# Reshaping a nanobody against a bacterial replication protein

The target is a replication protein from an Omnitrophica bacterium, and the sequence here may be just one domain of it. The modelled site spans helices, strands and loops, with hydrophobic side chains set among lysines and acidic residues.

Target sequence: MKKLSGIPVPFLFAMHDLRANPQVEDGYVQIANELMDAIISYPFKNSELKIVLTIIRKTYGWKKKKDRLSFSQISKLSRVSIRHTKRVIKNLVLDNVILKEKIANNNILGLNKDYYSWSLWKTLNPGDRIVTGKVSDSALQR

Starting nanobody: EVQLVESGGGVVQPGGSLRLSCVASRIISDLLSVAWYRQTPGNQRDWLATINIYNVTNYADSVKGRFTVSRDNAKNTVYLQMNSLRPEDTALYYCRDLLNDYWGQGTLVTVSS

In silico complex, binder last:
């Protein structure tokens, strides 16, 4: 770090770095657009979306579909309290959005990519989701 | 690696019932989050039903009220009870371990007179 005119360089850079410019070359999360669109469409509460994004970051961000994740790790990264994090993950598992398995006393978590099976999915897109194949088949029957 | 085995398929008359089973080929894996799918020739596999680790079930509208998914943890087996079967239910039926993304080889269900 360099000093500039009697002002410590760390202080000067902090005042000059008042913008963000993220680059994919510094790292990225690779996720299918269709799955991202499903996440956008689903009626997550704020804390639920934070926790889903945290799980995605810790799985797809490392090119995995699942990983060992503790509730304390998720709580810290999502900025959701530990008690609320546990409740949210339970509800996301009940909704079939998050998959959970216990192996050798470790929680393995991952996003269920088959969003048709997410509990509220069919209430949001009943015609398109339910009927796309059926409507096409019915049209062929005409 | 862990494989799933479906069984219980066969030929049944319209209006009949059939119970499919899905079991891990190795006992050391628990079947926790499992879904059933079916496939007709020339089509994609369609999701039918899911059971999660809390035994909460969810169903596609096409089978709701006719099909029931359940689990017997003592036998590490997931079942699909199919009632009021129709010719349109004729398909190859698969179970899937959702977390590990494993599929079974399928069991054929034929509904015909």
């Amino acid at each position: 770090m360099k000093k500039l005119s009697g002002i410590p360089v760390p202080f000067l850079f902090a005042m000059h770095d008042l913008r963000a410019n993220p680059q994919v070359e510094d790292g990225y999360v690779q996720i299918a657009n269709e799955l991202m669109d499903a996440i956008i469409s689903y009626p997550f509460k704020n804390s639920e979306l934070k926790i889903v994004l945290t799980i995605i970051r810790k799985t797809y961000g490392w090119k995995k579909k699942k990983d060992r994740l503790s509730f304390s790790q998720i709580s810290k990264l999502s900025r959701v309290s530990i008690r609320h994090t546990k409740r949210v993950i339970k509800n996301l598992v009940l909704d079939n959005v998050i998959l959970k398995e216990k192996i050798a006393n470790n929680n393995i978590l991952g996003l269920n990519k088959d969003y048709y099976s997410w509990s509220l999915w069919k209430t949001l897109n009943p015609g398109d989701r339910i009927v796309t194949g059926k409507v096409s088949d019915s049209a062929l029957q005409r | 690696e862990v494989q799933l085995v479906e069984s219980g398929g066969g030929v049944v008359q319209p209006g009949g019932s059939l119970r499919l089973s899905c079991v891990a080929s190795r006992i050391i894996s628990d079947l926790l989050s499992v879904a059933w799918y079916r496939q007709t020739p020339g089509n994609q596999r369609d999701w039918l039903a899911t059971i999660n680790i809390y035994n909460v079930t969810n169903y596609a509208d096409s089978v709701k009220g006719r099909f029931t998914v359940s689990r017997d943890n003592a036998k590490n087996t997931v079942y699909l009870q199919m009632n009021s079967l129709r010719p349109e239910d004729t398909a190859l039926y698969y179970c899937r371990d959702l977390l590990n993304d494993y599929w079974g080889q399928g069991t054929l269900v034929t509904v015909s007179s």

Residues are numbered sequentially along each chain, not by an antibody scheme. All structures and binding changes below are computed, not measured in the lab. Each design is compared with the parent sequence, the best one so far, and only improvements are carried forward.

## Design 1: valine 56 to methionine, asparagine 58 to glutamine, leucine 98 to threonine

In the binder's CDR2, Val56 rests against target Leu94 and Asn58 grazes target Ser119. In CDR3, Leu98 meets target Leu99. Our model suggests that these swaps together hinder recognition. The variant cannot be placed reliably, and no single swap can be blamed.

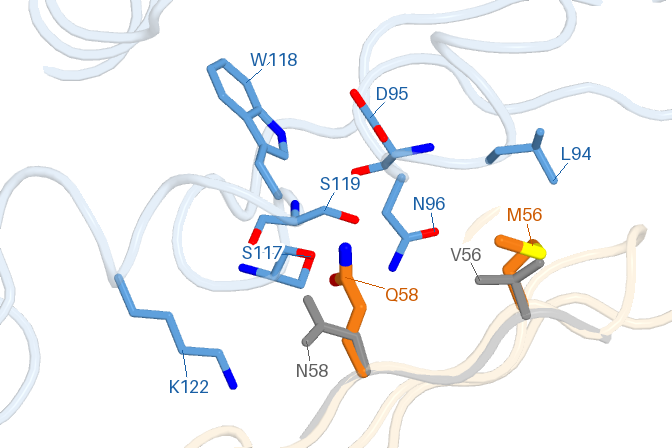
Asparagine 58 to glutamine and valine 56 to methionine, overlaid on the parent pose near target Leu94 and Ser119, with old side chains gray, new ones orange and target residues blue. Each close-up shows one of several predicted models, with close polar atoms joined by dashes; the text goes by what most predictions agree on, which may be fewer bonds.

## Design 2: leucine 98 to phenylalanine

This swap changes only binder Leu98, the partner of target Leu99. In our computational screen, it is predicted to weaken binding. No dependable pose emerges, but phenylalanine is also hydrophobic, so shape may be the problem.

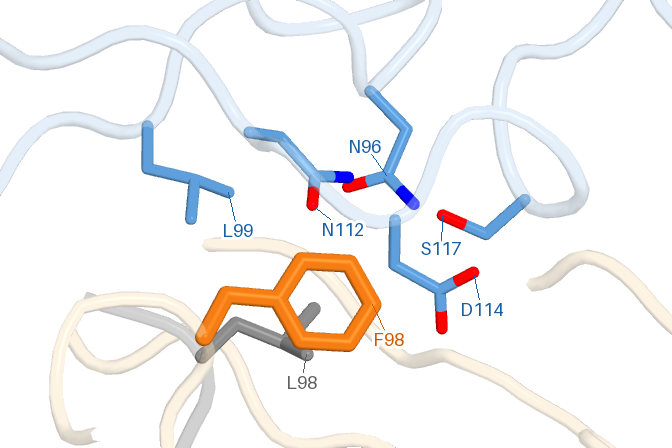
Leucine 98 to phenylalanine near target Leu99 and Asn112.

## Design 3: leucine 99 to methionine

The binder's own Leu99, in CDR3, lies against target Lys66, Leu99, Glu101 and Ile108. The methionine variant is expected to be better able to bind. Met99 touches target Lys100 in place of Ile108 and keeps the other partners. Its flexible, unbranched chain may follow the strand more closely. The swap joins the parent sequence.

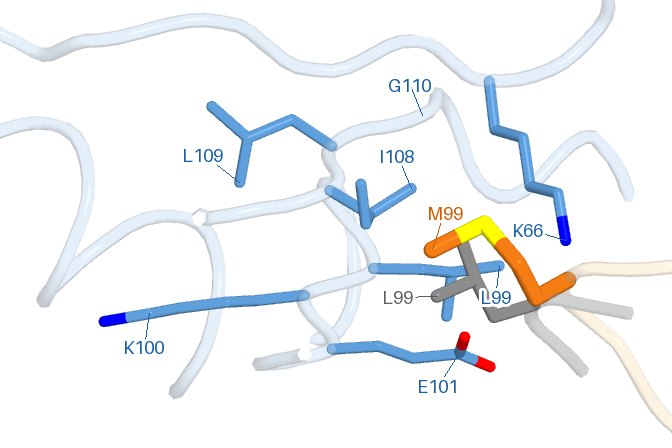
Leucine 99 to methionine among target Lys66, Leu99, Lys100 and Glu101.

## Design 4: leucine 32 to isoleucine, isoleucine 53 to threonine, leucine 98 to threonine

Binder Leu32, in CDR1, contacts target Glu101. Binder Ile53, in CDR2, contacts target Lys100 and Glu101, while binder Leu98 meets target Leu99. Our model suggests that the combination greatly hinders recognition. Its placement is uncertain, though the threonines plausibly remove useful hydrophobic surface.

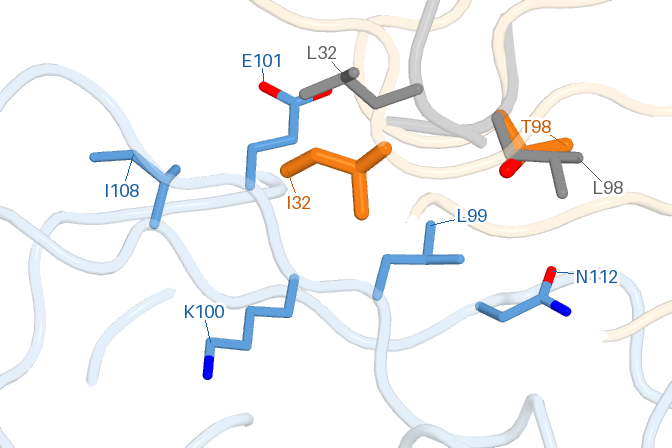
Leucine 98 to threonine and leucine 32 to isoleucine, overlaid on the parent pose near target Leu99 and Glu101.

## Design 5: serine 33 to glutamate

Ser33, in CDR1, brushes target Leu99 and Lys100. Glutamate is predicted to weaken binding sharply, leaving no trustworthy pose. A charged group may be costly to bury here, even near a lysine.

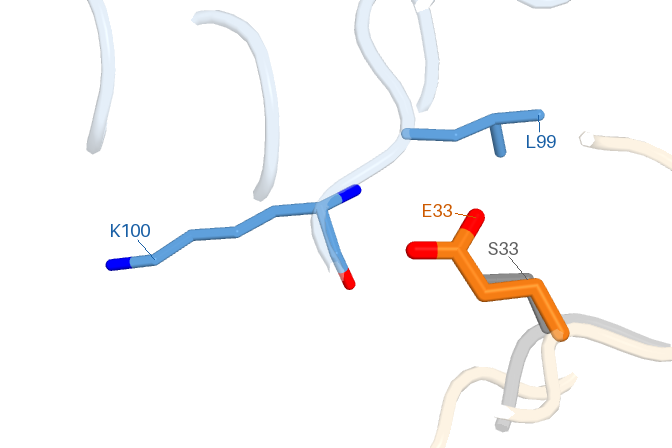
Serine 33 to glutamate, overlaid on the parent pose beside target Leu99 and Lys100.

## Design 6: aspartate 101 to glycine

Asp101, in CDR3, forms salt bridges with target Lys65 and Lys113. The glycine variant is expected to be less able to bind. Gly101 makes no lasting contact, so the lost charge pairing is the likely cause.

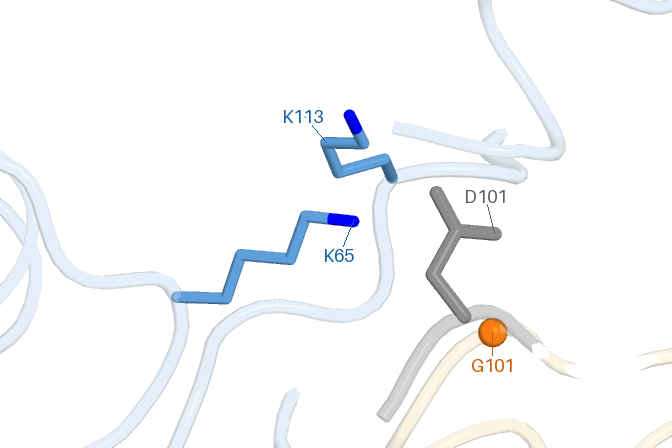
Aspartate 101 to glycine near target Lys65 and Lys113.

## Design 7: leucine 98 to threonine

Binder Leu98, against target Leu99, now becomes threonine with no accompanying swap. Our model suggests that this severely hinders recognition. The pose is unresolved, but with both a small polar residue and a large aromatic one disfavored, the position seems to need leucine's shape and hydrophobicity.

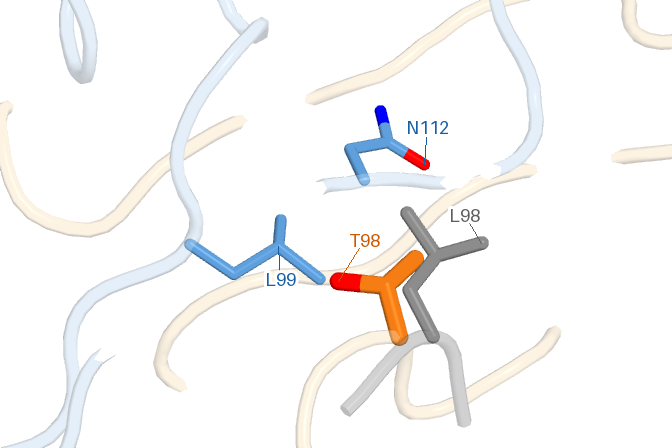
Leucine 98 to threonine near target Leu99 and Asn112.

## Design 8: leucine 32 to proline, serine 33 to valine, valine 56 to alanine

Binder Leu32 leans on target Glu101. Binder Ser33 skims target Leu99 and Lys100, and binder Val56 now only grazes target Leu94. Together, the swaps are predicted to strengthen binding greatly.

Pro32 touches target Glu101 only lightly, but the Val33 backbone hydrogen-bonds to that residue and binder Ser29 settles against it. Ala56 still grazes target Leu94. Binder Thr50 gains a hydrogen bond to target Asn96, and binder Asn52 trades its bond to the backbone of target Val93 for packing. Proline and valine both restrict backbone motion and may hold CDR1 in a suitable shape, although no swap is isolated. All three enter the parent sequence.

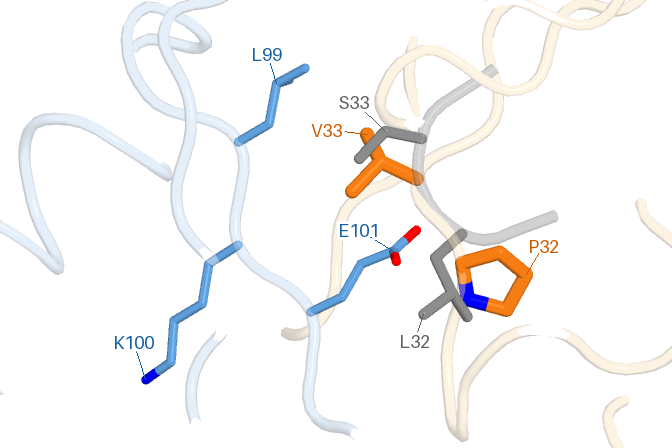
Serine 33 to valine and leucine 32 to proline beside target Leu99, Lys100 and Glu101.

## Design 9: threonine 50 to glutamine

Thr50, in CDR2, sits against target Asn96 and hydrogen-bonds to it. The glutamine variant is expected to be far less able to bind. Gln50 keeps those interactions, but binder Asn58 loses its hydrogen bond to the backbone of target Leu94. The longer side chain may displace the loop.

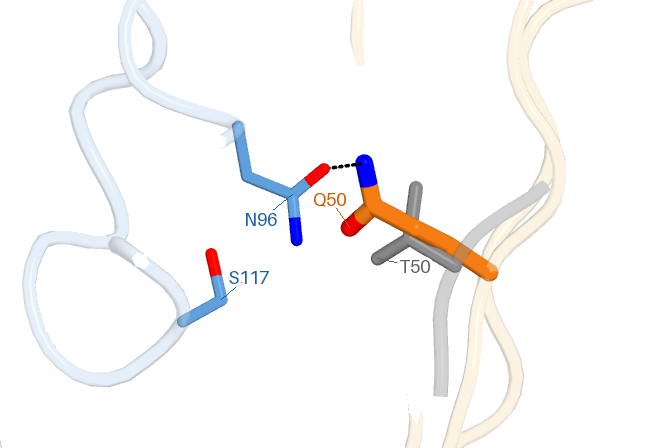
Threonine 50 to glutamine near target Asn96 and Ser117.

## Design 10: serine 29 to leucine

Ser29, in CDR1, nestles against target Glu101. Our model suggests that leucine hinders recognition. Leu29 only brushes target Glu101 and Ile103, although binder Asn52 regains its bond to the backbone of target Val93. Leucine may be too bulky to sit where serine does.

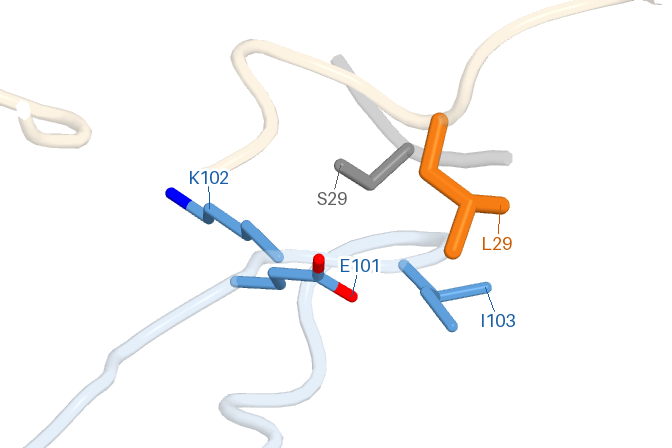
Serine 29 to leucine near target Glu101 and Ile103.

## Design 11: serine 29 to arginine

The same serine, beside target Glu101, now becomes a positively charged residue. In our screen, this is predicted to weaken binding. Arg29 forms a salt bridge with target Glu101 and lies against Ile103, but also approaches target Lys66. Repulsion and bulk may outweigh the new pairing.

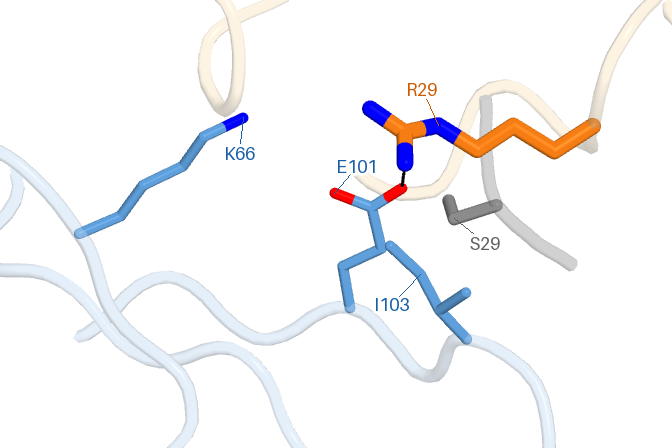
Serine 29 to arginine near target Lys66, Glu101 and Ile103, with the parent overlaid on the new pose.

## Design 12: serine 29 to proline, aspartate 30 to asparagine, valine 33 to isoleucine

In CDR1, Ser29 and the Val33 backbone engage target Glu101, while Asp30 grazes target Lys102. This variant is expected to be much less able to bind. Asn30 hydrogen-bonds to the backbone of target Lys102, but Pro29 has no stable contact, and Ile33 meets target Leu99 and Lys100 without the bond to Glu101. Binder Met99 also loses target Ile108. A looser hold on the strand may explain the combined result.

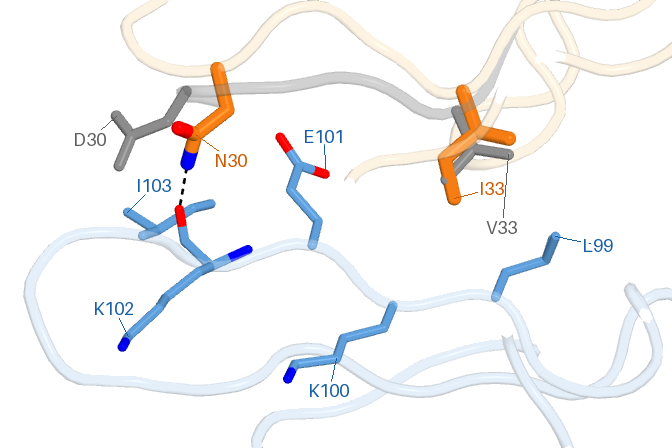
Valine 33 to isoleucine and aspartate 30 to asparagine along target Leu99 through Ile103.

## Design 13: arginine 96 to valine

Arg96, in CDR3, pairs with target Asp114 in the starting complex, but in the current parent it sits near positively charged target Lys113. Our model suggests that valine enhances recognition. Val96 makes no persistent contact, and binder Met99 loses touch with target Leu109, so the gain probably reflects relief of repulsion. The swap joins the parent sequence.

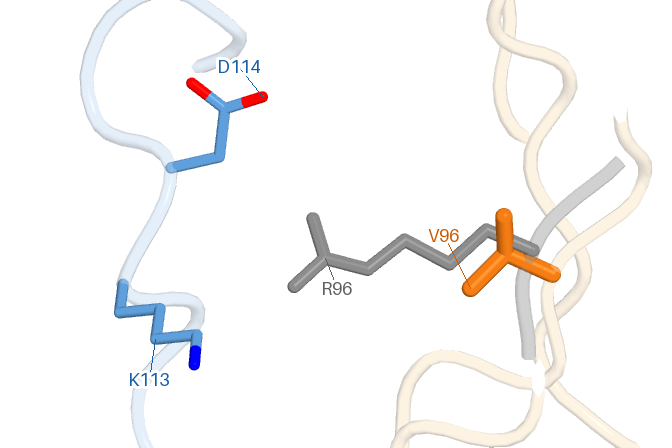
Arginine 96 to valine near target Lys113 and Asp114.

## Design 14: tyrosine 54 to tryptophan

Tyr54, in CDR2, lies over target Lys90 and Val93 and hydrogen-bonds to target Lys100. Tryptophan is predicted to weaken binding. Trp54 adds contact with target Leu94 but loses the hydrogen bond, and binder Val33 loses its bond to target Glu101. The extra hydrophobic surface apparently cannot repay these losses.

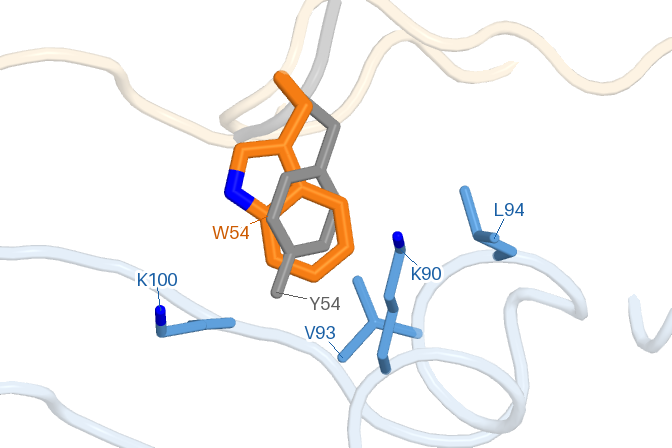
Tyrosine 54 to tryptophan among target Lys90, Val93, Leu94 and Lys100.

## Design 15: proline 32 to lysine

Binder Pro32 makes only glancing contact with target Glu101. The lysine variant is expected to be less able to bind. Lys32 finds no steady partner, and binder Ser29 and Val33 lose their packing and hydrogen bond with target Glu101. This suggests that proline positions its neighbors.

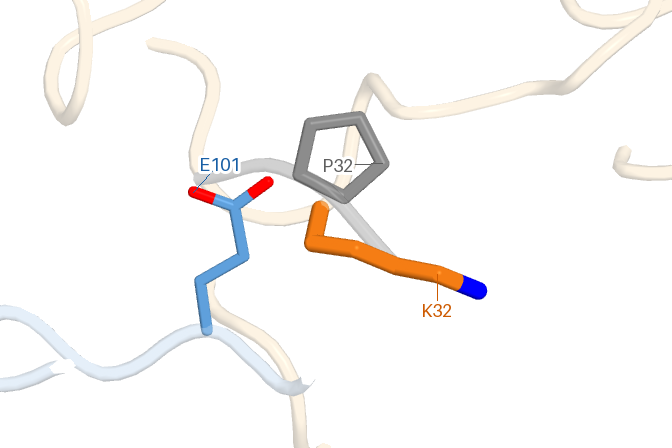
Proline 32 to lysine near target Glu101.

## Design 16: proline 32 to arginine

The same proline, at the edge of target Glu101, now becomes arginine. Our model suggests that this strongly hinders recognition. There is no reliable pose to inspect, but losing proline's constraint on the loop could again be responsible.

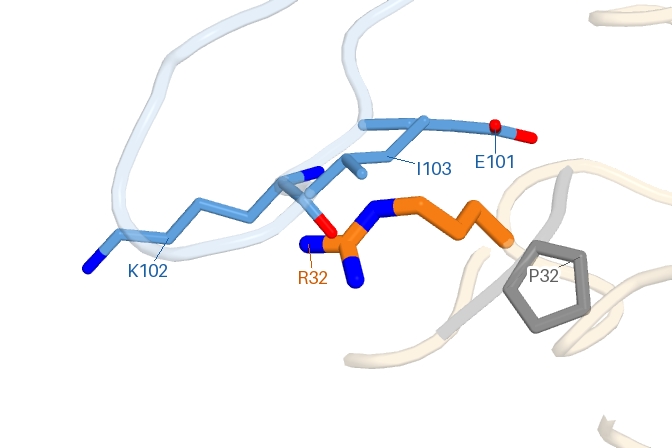
Proline 32 to arginine, overlaid on the parent pose near target Glu101, Lys102 and Ile103.

## The resulting nanobody

Design 13 is the best overall and is predicted to bind far better than the start. It carries leucine 32 to proline, serine 33 to valine, valine 56 to alanine, arginine 96 to valine and leucine 99 to methionine.

Final sequence: EVQLVESGGGVVQPGGSLRLSCVASRIISDLPVVAWYRQTPGNQRDWLATINIYNATNYADSVKGRFTVSRDNAKNTVYLQMNSLRPEDTALYYCVDLMNDYWGQGTLVTVSS

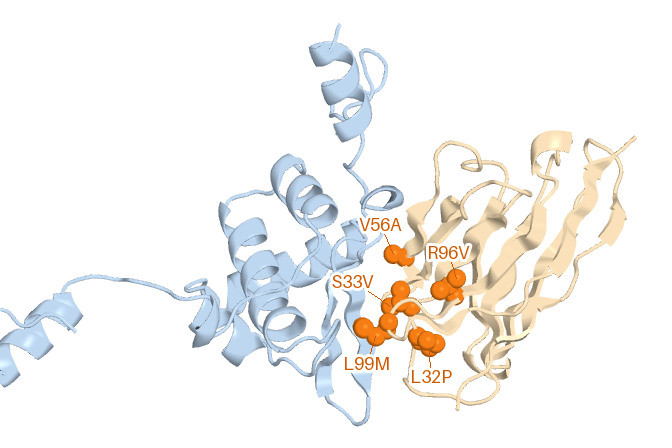
The final complex, with the target pale blue, the binder pale orange and side chains that differ from the start as orange spheres.

## What this target wants

The predictions favor a close fit along the target strand from Leu99 to Ile103. In CDR3, that means leucine at 98 and flexible methionine at 99. In CDR1, it means a small serine at 29, with Pro32 and Val33 presenting the backbone to target Glu101.

In CDR2, the predictions favor compact Thr50 against target Asn96, and Tyr54, which combines helix packing with a hydrogen bond. Framework Tyr37 and Trp47 also meet target Asp114 and Ser117, though neither is varied here. Near target Lys113, the binder does best with acidic Asp101 and a neutral residue at 96.

The predictions argue against added bulk at binder positions 29, 50 and 54, threonine or phenylalanine at 98, glutamate at 33, and positive charge at 29, 32 or 96, even where an acidic partner lies nearby.